Side-chain replacements in an antibody Fv modeled against a Streptomycetaceae excisionase

The site on this excisionase posed a problem of mixed chemistry. Its largely helical surface placed several arginines and a glutamate among small polar residues and nonpolar patches, so a binder had to accommodate both signs of charge, satisfy hydrogen-bonding groups and still pack closely. All structures were computed rather than measured, and each effect on binding should be read as a prediction.

Target sequence: MPKKPTQHEYLTLNEVLAETRISRSAFYRMRAKGLAPELVPLPSGHLRCTRAALDAWWAARGTTAA

Starting Fv: VH: QVQLVQSGAEVRKPGASVKVSCKASGDSFKNHYYSWVRQAPGQGLEWMGGIEPLFGETNYAQAFQGRVTITANESTSTAYMELSSLRSEDTAIYYCAREEDVTTGDEYWGAGTLVTVSS VL: DIQMTQSPSTLSASIGDRVTITCRASEGIKSFLAWYQQKPGKAPKLLIYKASTLQSGAPSRFSGSGSGTDFTLTISSLQPDDFATYYCQQLLDSPYTFGGGTKLEIK

The predicted pose of the binder on its target:
Amino acid sequence: MPKKPTQHEYLTLNEVLAETRISRSAFYRMRAKGLAPELVPLPSGHLRCTRAALDAWWAARGTTAA
Amino acid sequence: QVQLVQSGAEVRKPGASVKVSCKASGDSFKNHYYSWVRQAPGQGLEWMGGIEPLFGETNYAQAFQGRVTITANESTSTAYMELSSLRSEDTAIYYCAREEDVTTGDEYWGAGTLVTVSS
Amino acid sequence: DIQMTQSPSTLSASIGDRVTITCRASEGIKSFLAWYQQKPGKAPKLLIYKASTLQSGAPSRFSGSGSGTDFTLTISSLQPDDFATYYCQQLLDSPYTFGGGTKLEIK
């Protein structure tokens, strides 16, 4: 049960969307193609993204001129 | 202008199921998250679950897990909520709602569907 | 699940009063919080999102503040149209739970 993850160690879906500025529908489209940050279920069933997974995702995108 | 039009009031007996519809108009249906929120008489708002219609990804509140099914039909721009094994405590107004953007809350709401469960 | 506790449950106030309503989350939710207004027989109406951003079309007398666990909704000078029930909702993680509501009544 993720009672005490810090926000920067574990991110919720909504935190990922807010931080990346990806819309919810775009995120799911990307996830279907294997191109989204990885989300894993906790024992509670809640989906989370580690900071490491998000950092890896940014690295895989390369630094775009964004 | 975005509008969410819900199906009409329903009366059911305990143990039955009910399916409420929510038709969206005004812009793209599949690009937005739709939530179902209920309100029992004299009570507060209770989030039940939601759906992202493009891929059918759903979330459910634990209180309703196993009894609620939320679906969407892209061709008719309609979301559905089905609640099974009804009890008198399920008598409530059932709202559909839609976010405009991530974390903005629900800007658009249907007028609500009264579901009455009585013997 | 993240629990949202609103206080007070009922508040009596007069036109022109400054009114504050509070909402507390059981764990930190950053600024992932929305406020809604609901009048009898009507659907809720979004007033504030991201804790402090006023929704387009909402009157400027409404403001929100807070982050983390403690949040407030403030009405700077109460108007007749403001007598309603107010709800907070956390948007950090599903289930996206609501507070219990605060009914604002005319004194």
């Amino acid at each position: 049960m993720p009672k005490k993850p810090t926000q920067h160690e574990y991110l919720t879906l909504n935190e990922v969307l807010a931080e990346t500025r990806i819309s919810r529908s775009a995120f799911y489209r990307m996830r279907a193609k294997g191109l989204a940050p990885e989300l894993v279920p906790l024992p509670s069933g809640h989906l989370r993204c580690t900071r490491a997974a998000l950092d890896a995702w940014w690295a895989a995108r390369g630094t775009t001129a964004a | 202008q975005v509008q969410l039009v819900q199906s009409g009031a329903e009366v059911r007996k305990p143990g039955a199921s009910v399916k409420v519809s929510c038709k969206a108009s005004g812009d793209s249906f599949k690009n937005h998250y739709y939530s179902w929120v209920r309100q029992a008489p004299g009570q507060g708002l209770e989030w039940m679950g939601g759906i992202e219609p493009l891929f059918g990804e759903t979330n459910y509140a634990q209180a309703f897990q196993g009894r609620v099914t939320i679906t969407a039909n892209e061709s008719t721009s309609t979301a559905y909520m089905e609640l099974s094994s009804l009890r008198s405590e399920d008598t409530a107004i059932y709202y559909c709602a839609r976010e405009e953007d991530v974390t903005t809350g629900d800007e658009y709401w249907g007028a609500g569907t009264l579901v009455t469960v009585s013997s | 699940d993240i629990q949202m506790t609103q206080s007070p449950s009922t508040l009596s106030a007069s036109i022109g009063d400054r009114v504050t309503i509070t909402c507390r989350a059981s764990e930190g939710i950053k600024s992932f919080l929305a406020w809604y207004q609901q009048k009898p027989g009507k659907a809720p109406k979004l007033l504030i999102y991201k804790a402090s951003t006023l929704q387009s079309g909402a009157p400027s007398r409404f403001s929100g503040s807070g982050s983390g666990t403690d949040f407030t909704l403030t009405i700077s000078s109460l108007q007749p149209d403001d007598f309603a029930t107010y709800y907070c909702q956390q948007l950090l993680d599903s289930p996206y739970t609501f507070g219990g509501g605060t009914k604002l009544e005319i004194k």

Binder residues are marked HC (heavy chain) or LC (light chain), and unmarked residues belong to the target. Numbering is sequential along each chain and follows no antibody convention. In the starting model, the HC loops covered Leu17 and the helix bearing Arg24 and Tyr28, while the LC loops met Thr12, Asn14, Glu15, Ala18 and Arg48. This design served as the first running best.

(1) The HC Glu52Met/Leu54Ile mutant was predicted to underperform the running best. In CDR-H2, HC Glu52 had rested against Arg24, Ser25 and Tyr28, and HC Leu54 had grazed Ser25 and Arg29. The replacements removed a charge and introduced a β-branched side chain, but the mutant could not be placed reliably on the target, and neither could be singled out as the cause.

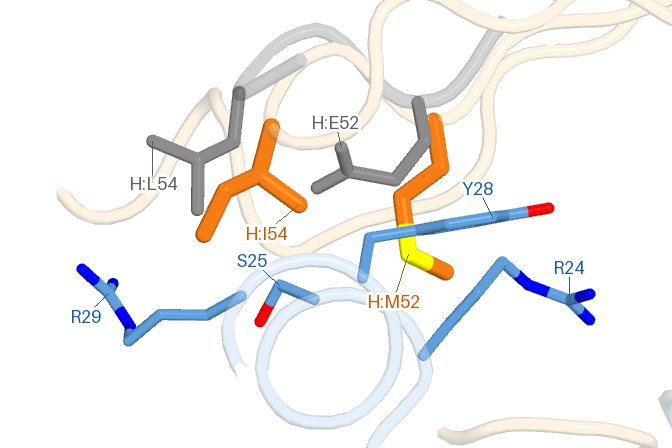
HC Glu52Met/Leu54Ile laid onto the earlier pose near Arg24, Ser25, Tyr28 and Arg29, with old side chains gray, new ones orange and target residues blue. Dashes in these pictures mark polar contacts in a single prediction; only those that persist from model to model count as bonds in the text.

(2) When HC Asn31Asp/Pro53Ala was introduced into the running best, predicted binding improved. HC Asn31, in CDR-H1, had only brushed Ser25 and Arg29, whereas the similarly sized but charged aspartate formed a salt bridge with Arg29. This plausibly outweighed the new proximity of HC Lys30 to the same arginine. HC position 53 made no lasting contact as either residue, although an effect on loop shape remained possible. Both replacements were carried forward.

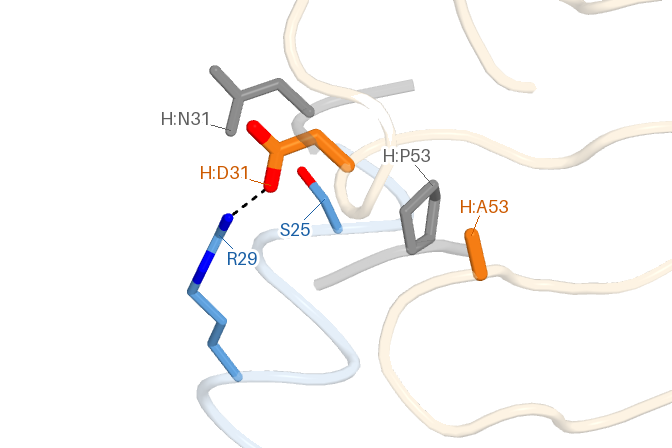
HC Asn31Asp/Pro53Ala with target Ser25 and Arg29.

(3) The replacement HC Asp101Thr led to a decline in computed binding. This CDR-H3 aspartate had no persistent contact with the target, and the mutant gave no dependable model of the complex. The contacts therefore did not explain the loss.

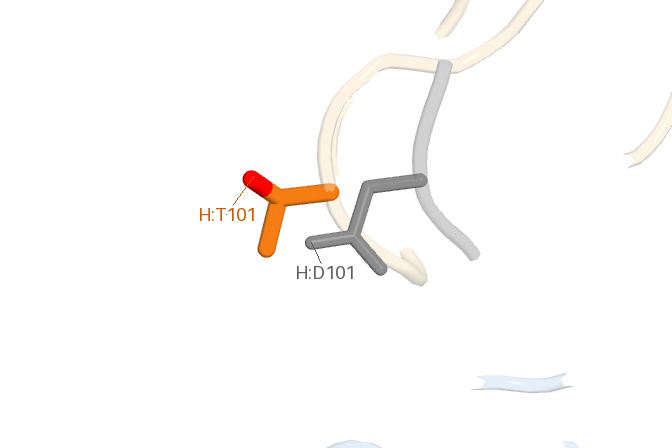
HC Asp101Thr, with no target residue near enough to be drawn.

(4) For the HC Glu57Asp/Glu99Leu mutant, the predicted affinity fell sharply. HC Glu57 had lain against Tyr28, and HC Glu99, in CDR-H3, had formed a salt bridge with Arg24. No trustworthy pose emerged. Leucine cannot pair with a guanidinium group, making loss of the bridge a likely cause, although the shorter reach of aspartate may have contributed.

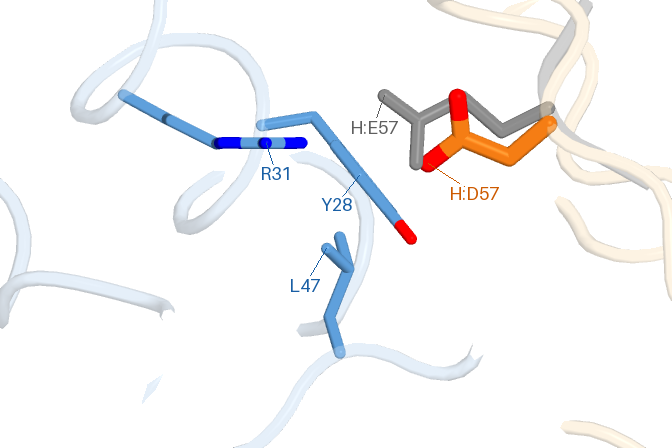
HC Glu57Asp laid onto the earlier pose beside Tyr28, Arg31 and Leu47.

(5) Introduced into this binder, HC Val102Ile/LC Tyr96Asp was a large setback for modeled binding. HC Val102 had fitted against Leu17 and Arg24, while LC Tyr96, in CDR-L3, had both packed against Asn14 and hydrogen-bonded to it. The mutant's placement was uncertain. Isoleucine may have crowded its site, or aspartate may have been too short to stand in for the phenol.

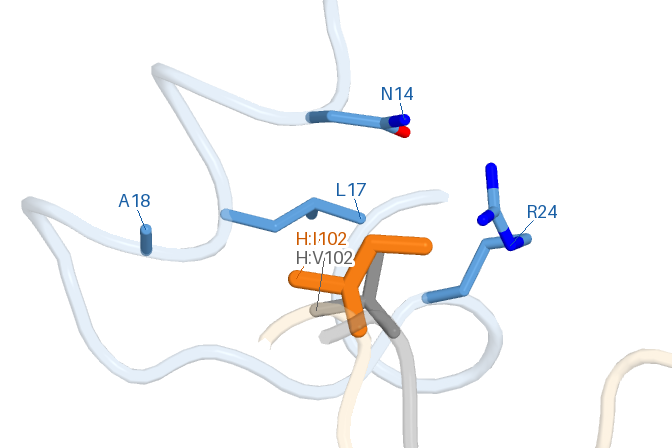
HC Val102Ile among Asn14, Leu17, Ala18 and Arg24.

(6) The HC Asp31Thr/LC Ser94Gly mutant was expected to bind less well than the running best. HC Thr31 exchanged the Arg29 salt bridge for a backbone hydrogen bond to Ser25. HC Lys30 and HC Glu52 also gained hydrogen bonds to Ser25, and the lysine no longer lay close to Arg29. LC position 94 only skimmed His46 before and after. These gains apparently did not repay the lost ion pair, though glycine may also have loosened CDR-L3.

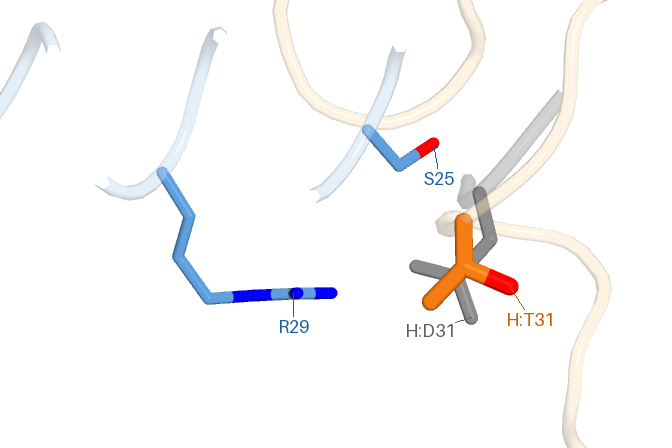
HC Asp31Thr with target Ser25 and Arg29.

(7) When LC Asp93Glu/Tyr96Ile was introduced, predicted binding weakened. LC Asp93 had packed against Thr12 and formed a salt bridge with Arg48, and LC Tyr96 had engaged Asn14. Glutamate kept the charge on a longer side chain, while isoleucine offered no hydrogen-bonding group. Without a reliable pose, their effects could not be separated, but this was another decline accompanying removal of the tyrosine.

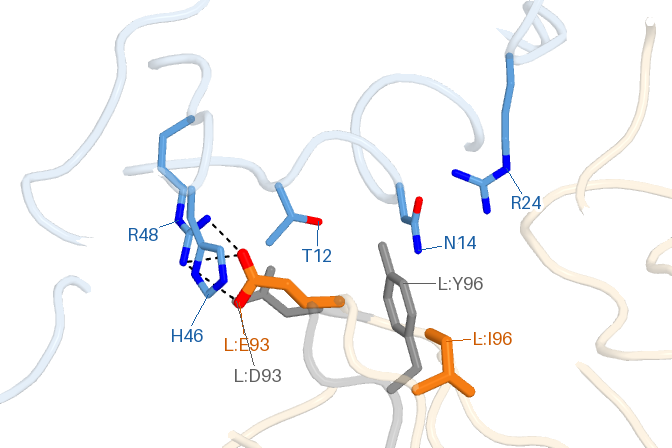
LC Asp93Glu/Tyr96Ile near Thr12, Asn14, Arg24, His46 and Arg48.

(8) The paired replacement HC Glu52Met/Val102Ser brought an improvement in computed binding. In the running best, HC Glu52 had packed against Arg24 and Tyr28 without forming a salt bridge. Methionine kept those contacts and added Ser25, so a flexible nonpolar chain may have suited a position used for packing. HC Ser102, though smaller than valine, still met Leu17 and Arg24. Because HC Glu52Met had also appeared in the weaker mutant 1, its value evidently depended on context or was outweighed by its partner in one of the pairs. Both replacements were retained.

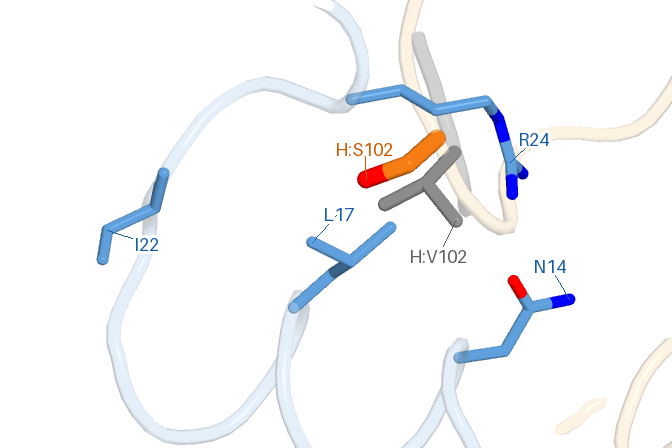
HC Val102Ser among Asn14, Leu17, Ile22 and Arg24.

(9) For the HC Glu99Trp/LC Ser94Asn mutant, the modeled affinity dropped steeply, and no credible pose was obtained. LC Ser94 had made only glancing contact with His46, whereas HC Glu99 had paired with Arg24. Tryptophan can stack on arginine, but it is bulky and uncharged. As in mutant 4, loss of the carboxylate was the likelier cause.

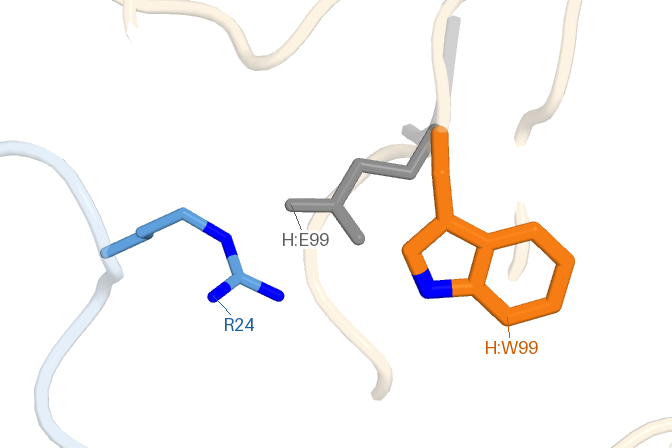
HC Glu99Trp laid onto the earlier pose next to Arg24.

(10) Introduced on its own, LC Ser94Tyr was an improvement for predicted binding. Where serine had scarcely reached His46, on a target strand, tyrosine packed against it and added a backbone hydrogen bond. The aromatic side chain probably supplied contact surface that had been missing, enough to offset the loss of packing between HC Thr103 and Asn14. This mutant became the running best.

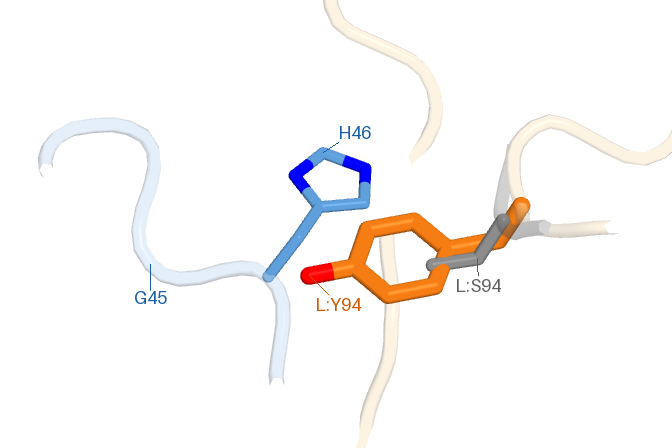
LC Ser94Tyr beside Gly45 and His46.

(11) The HC Ser102Tyr mutant was predicted to fall far short of the running best. In that design, HC Ser102 had packed against Leu17 and Arg24 and made a backbone hydrogen bond to the arginine. Tyrosine kept Leu17 but lost Arg24, meeting Arg21 and Ile22 instead, while HC Thr103 regained Asn14. The ring seemed too large to sit where serine had.

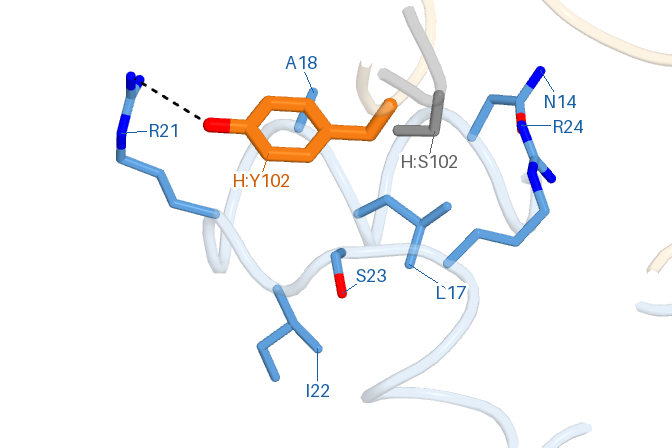
HC Ser102Tyr with Leu17, Arg21, Ile22, Arg24 and neighboring target residues.

(12) When HC Thr103Ser/Asp106Phe was introduced, modeled binding was greatly weakened. Light contact at HC position 103 shifted from Asn14 and Ala18 to Arg24, and HC position 106 had no stable contact in either form. Elsewhere, HC Asp31 gained packing against Arg29, HC Phe55 reached Arg31, HC Asp101 hydrogen-bonded to Ser23, and HC Lys30 left the vicinity of Arg29. However, HC Tyr33 and HC Met52 both lost Arg24, suggesting that an altered CDR-H3 had disturbed the fit around this arginine.

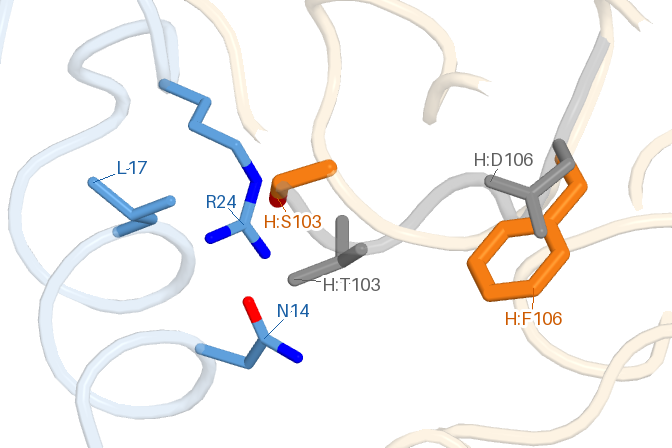
HC Thr103Ser/Asp106Phe near Asn14, Leu17 and Arg24, with the old binder laid onto the new pose.

(13) The paired replacement HC Asp101Thr/Ser102Tyr led to a decline in predicted binding. HC Thr101 lightly touched Ser23 and Arg24, and HC Glu99 gained packing against Arg24. HC Tyr102, however, lay against Ser23, giving up the serine's contacts with Leu17 and Arg24, including the backbone hydrogen bond. The decline was smaller than in mutant 11 but again suggested a poor fit for the ring.

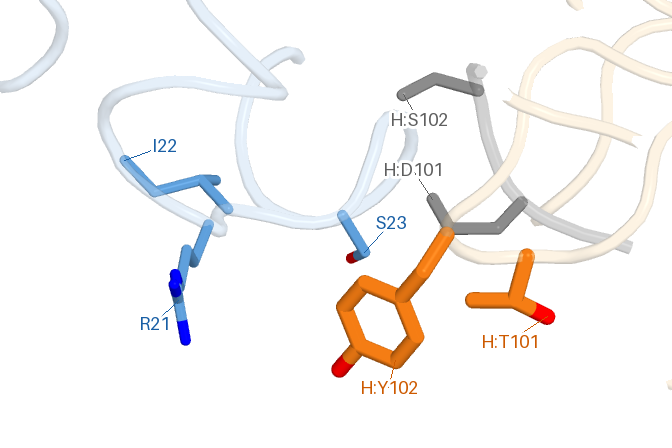
HC Asp101Thr/Ser102Tyr near Arg21, Ile22 and Ser23, with the old binder laid onto the new pose.

(14) For the LC Phe32Trp/Tyr96Phe mutant, the computed affinity declined markedly. In CDR-L1, tryptophan covered Asn14, Glu15 and Ala18, as phenylalanine had. LC Phe96, lacking the hydroxyl, lost the hydrogen bond to Asn14 and was left in marginal contact. That loss was a plausible cause, although the larger indole could have shared the responsibility.

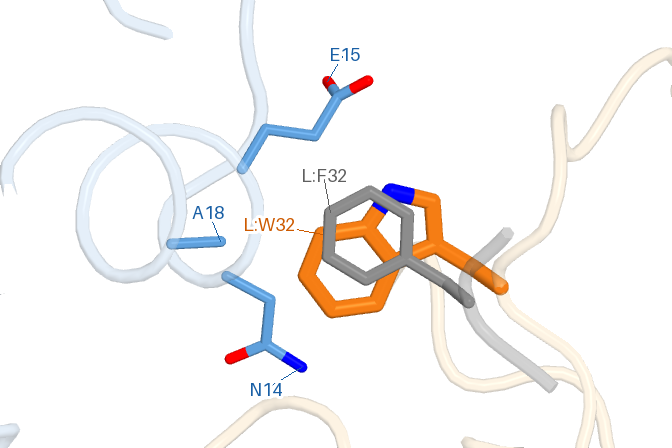
LC Phe32Trp against Asn14, Glu15 and Ala18.

(15) Introduced into this binder, HC Glu57Gln/LC Phe32Trp was a major setback for predicted binding. In the running best, HC Glu57 had hydrogen-bonded to Tyr28 and formed a salt bridge with Arg31. Neutral glutamine lost both interactions, keeping only the packing against Tyr28, which suggested that the charge mattered. LC Trp32 again reached no new partner, and HC Ser102 gained contact with Asn14. Since the tryptophan appeared in both this mutant and mutant 14, a cost from its bulk could not be excluded.

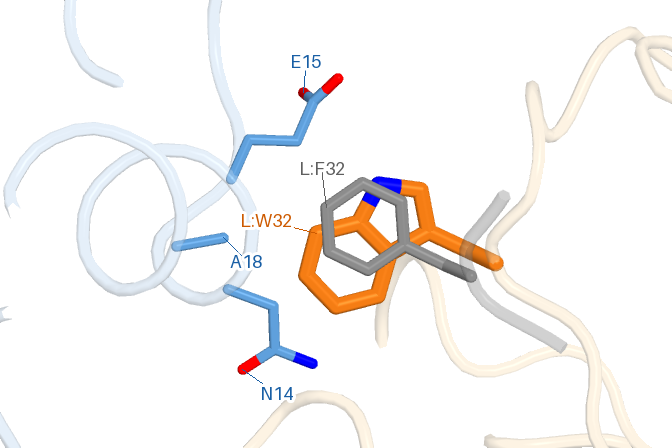
LC Phe32Trp with target Asn14, Glu15 and Ala18.

The best design overall was mutant 10, carrying HC Asn31Asp/Glu52Met/Pro53Ala/Val102Ser and LC Ser94Tyr. It was predicted to bind far better than the starting Fv, with moderate confidence in the modeled interface.

Final Fv: VH: QVQLVQSGAEVRKPGASVKVSCKASGDSFKDHYYSWVRQAPGQGLEWMGGIMALFGETNYAQAFQGRVTITANESTSTAYMELSSLRSEDTAIYYCAREEDSTTGDEYWGAGTLVTVSS VL: DIQMTQSPSTLSASIGDRVTITCRASEGIKSFLAWYQQKPGKAPKLLIYKASTLQSGAPSRFSGSGSGTDFTLTISSLQPDDFATYYCQQLLDYPYTFGGGTKLEIK

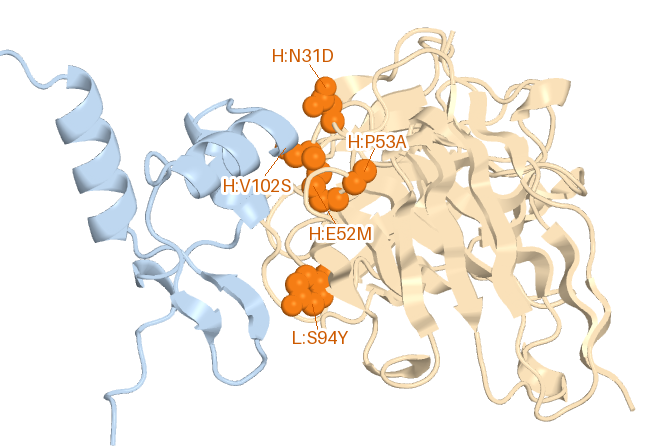
The whole final complex, with the target pale blue, the binder pale orange and side chains differing from the start shown as orange spheres.

Taken together, the predictions favored carboxylates facing the target's arginines: HC Glu99 for Arg24, HC Asp31 for Arg29, HC Glu57 for Arg31 and LC Asp93 for Arg48, with LC Lys30 opposite Glu15. They also favored close packing around Arg24 and Tyr28, supplied by HC Tyr33, HC Met52 and HC Phe55, and a small residue at HC position 102 between Leu17 and Arg24. On the light chain, the preferred arrangement was an aromatic at LC position 94 against His46, a hydroxyl-bearing ring at LC position 96 for Asn14, and phenylalanine at LC position 32. Most of these preferences were inferred from paired replacements, and only those for tyrosine over serine at LC 94 and serine over tyrosine at HC 102 were isolated. The models argued against neutralizing the paired acids, enlarging HC 102 or LC 32, removing the LC 96 hydroxyl, and assuming that CDR-H3 residues with little target contact were free to change.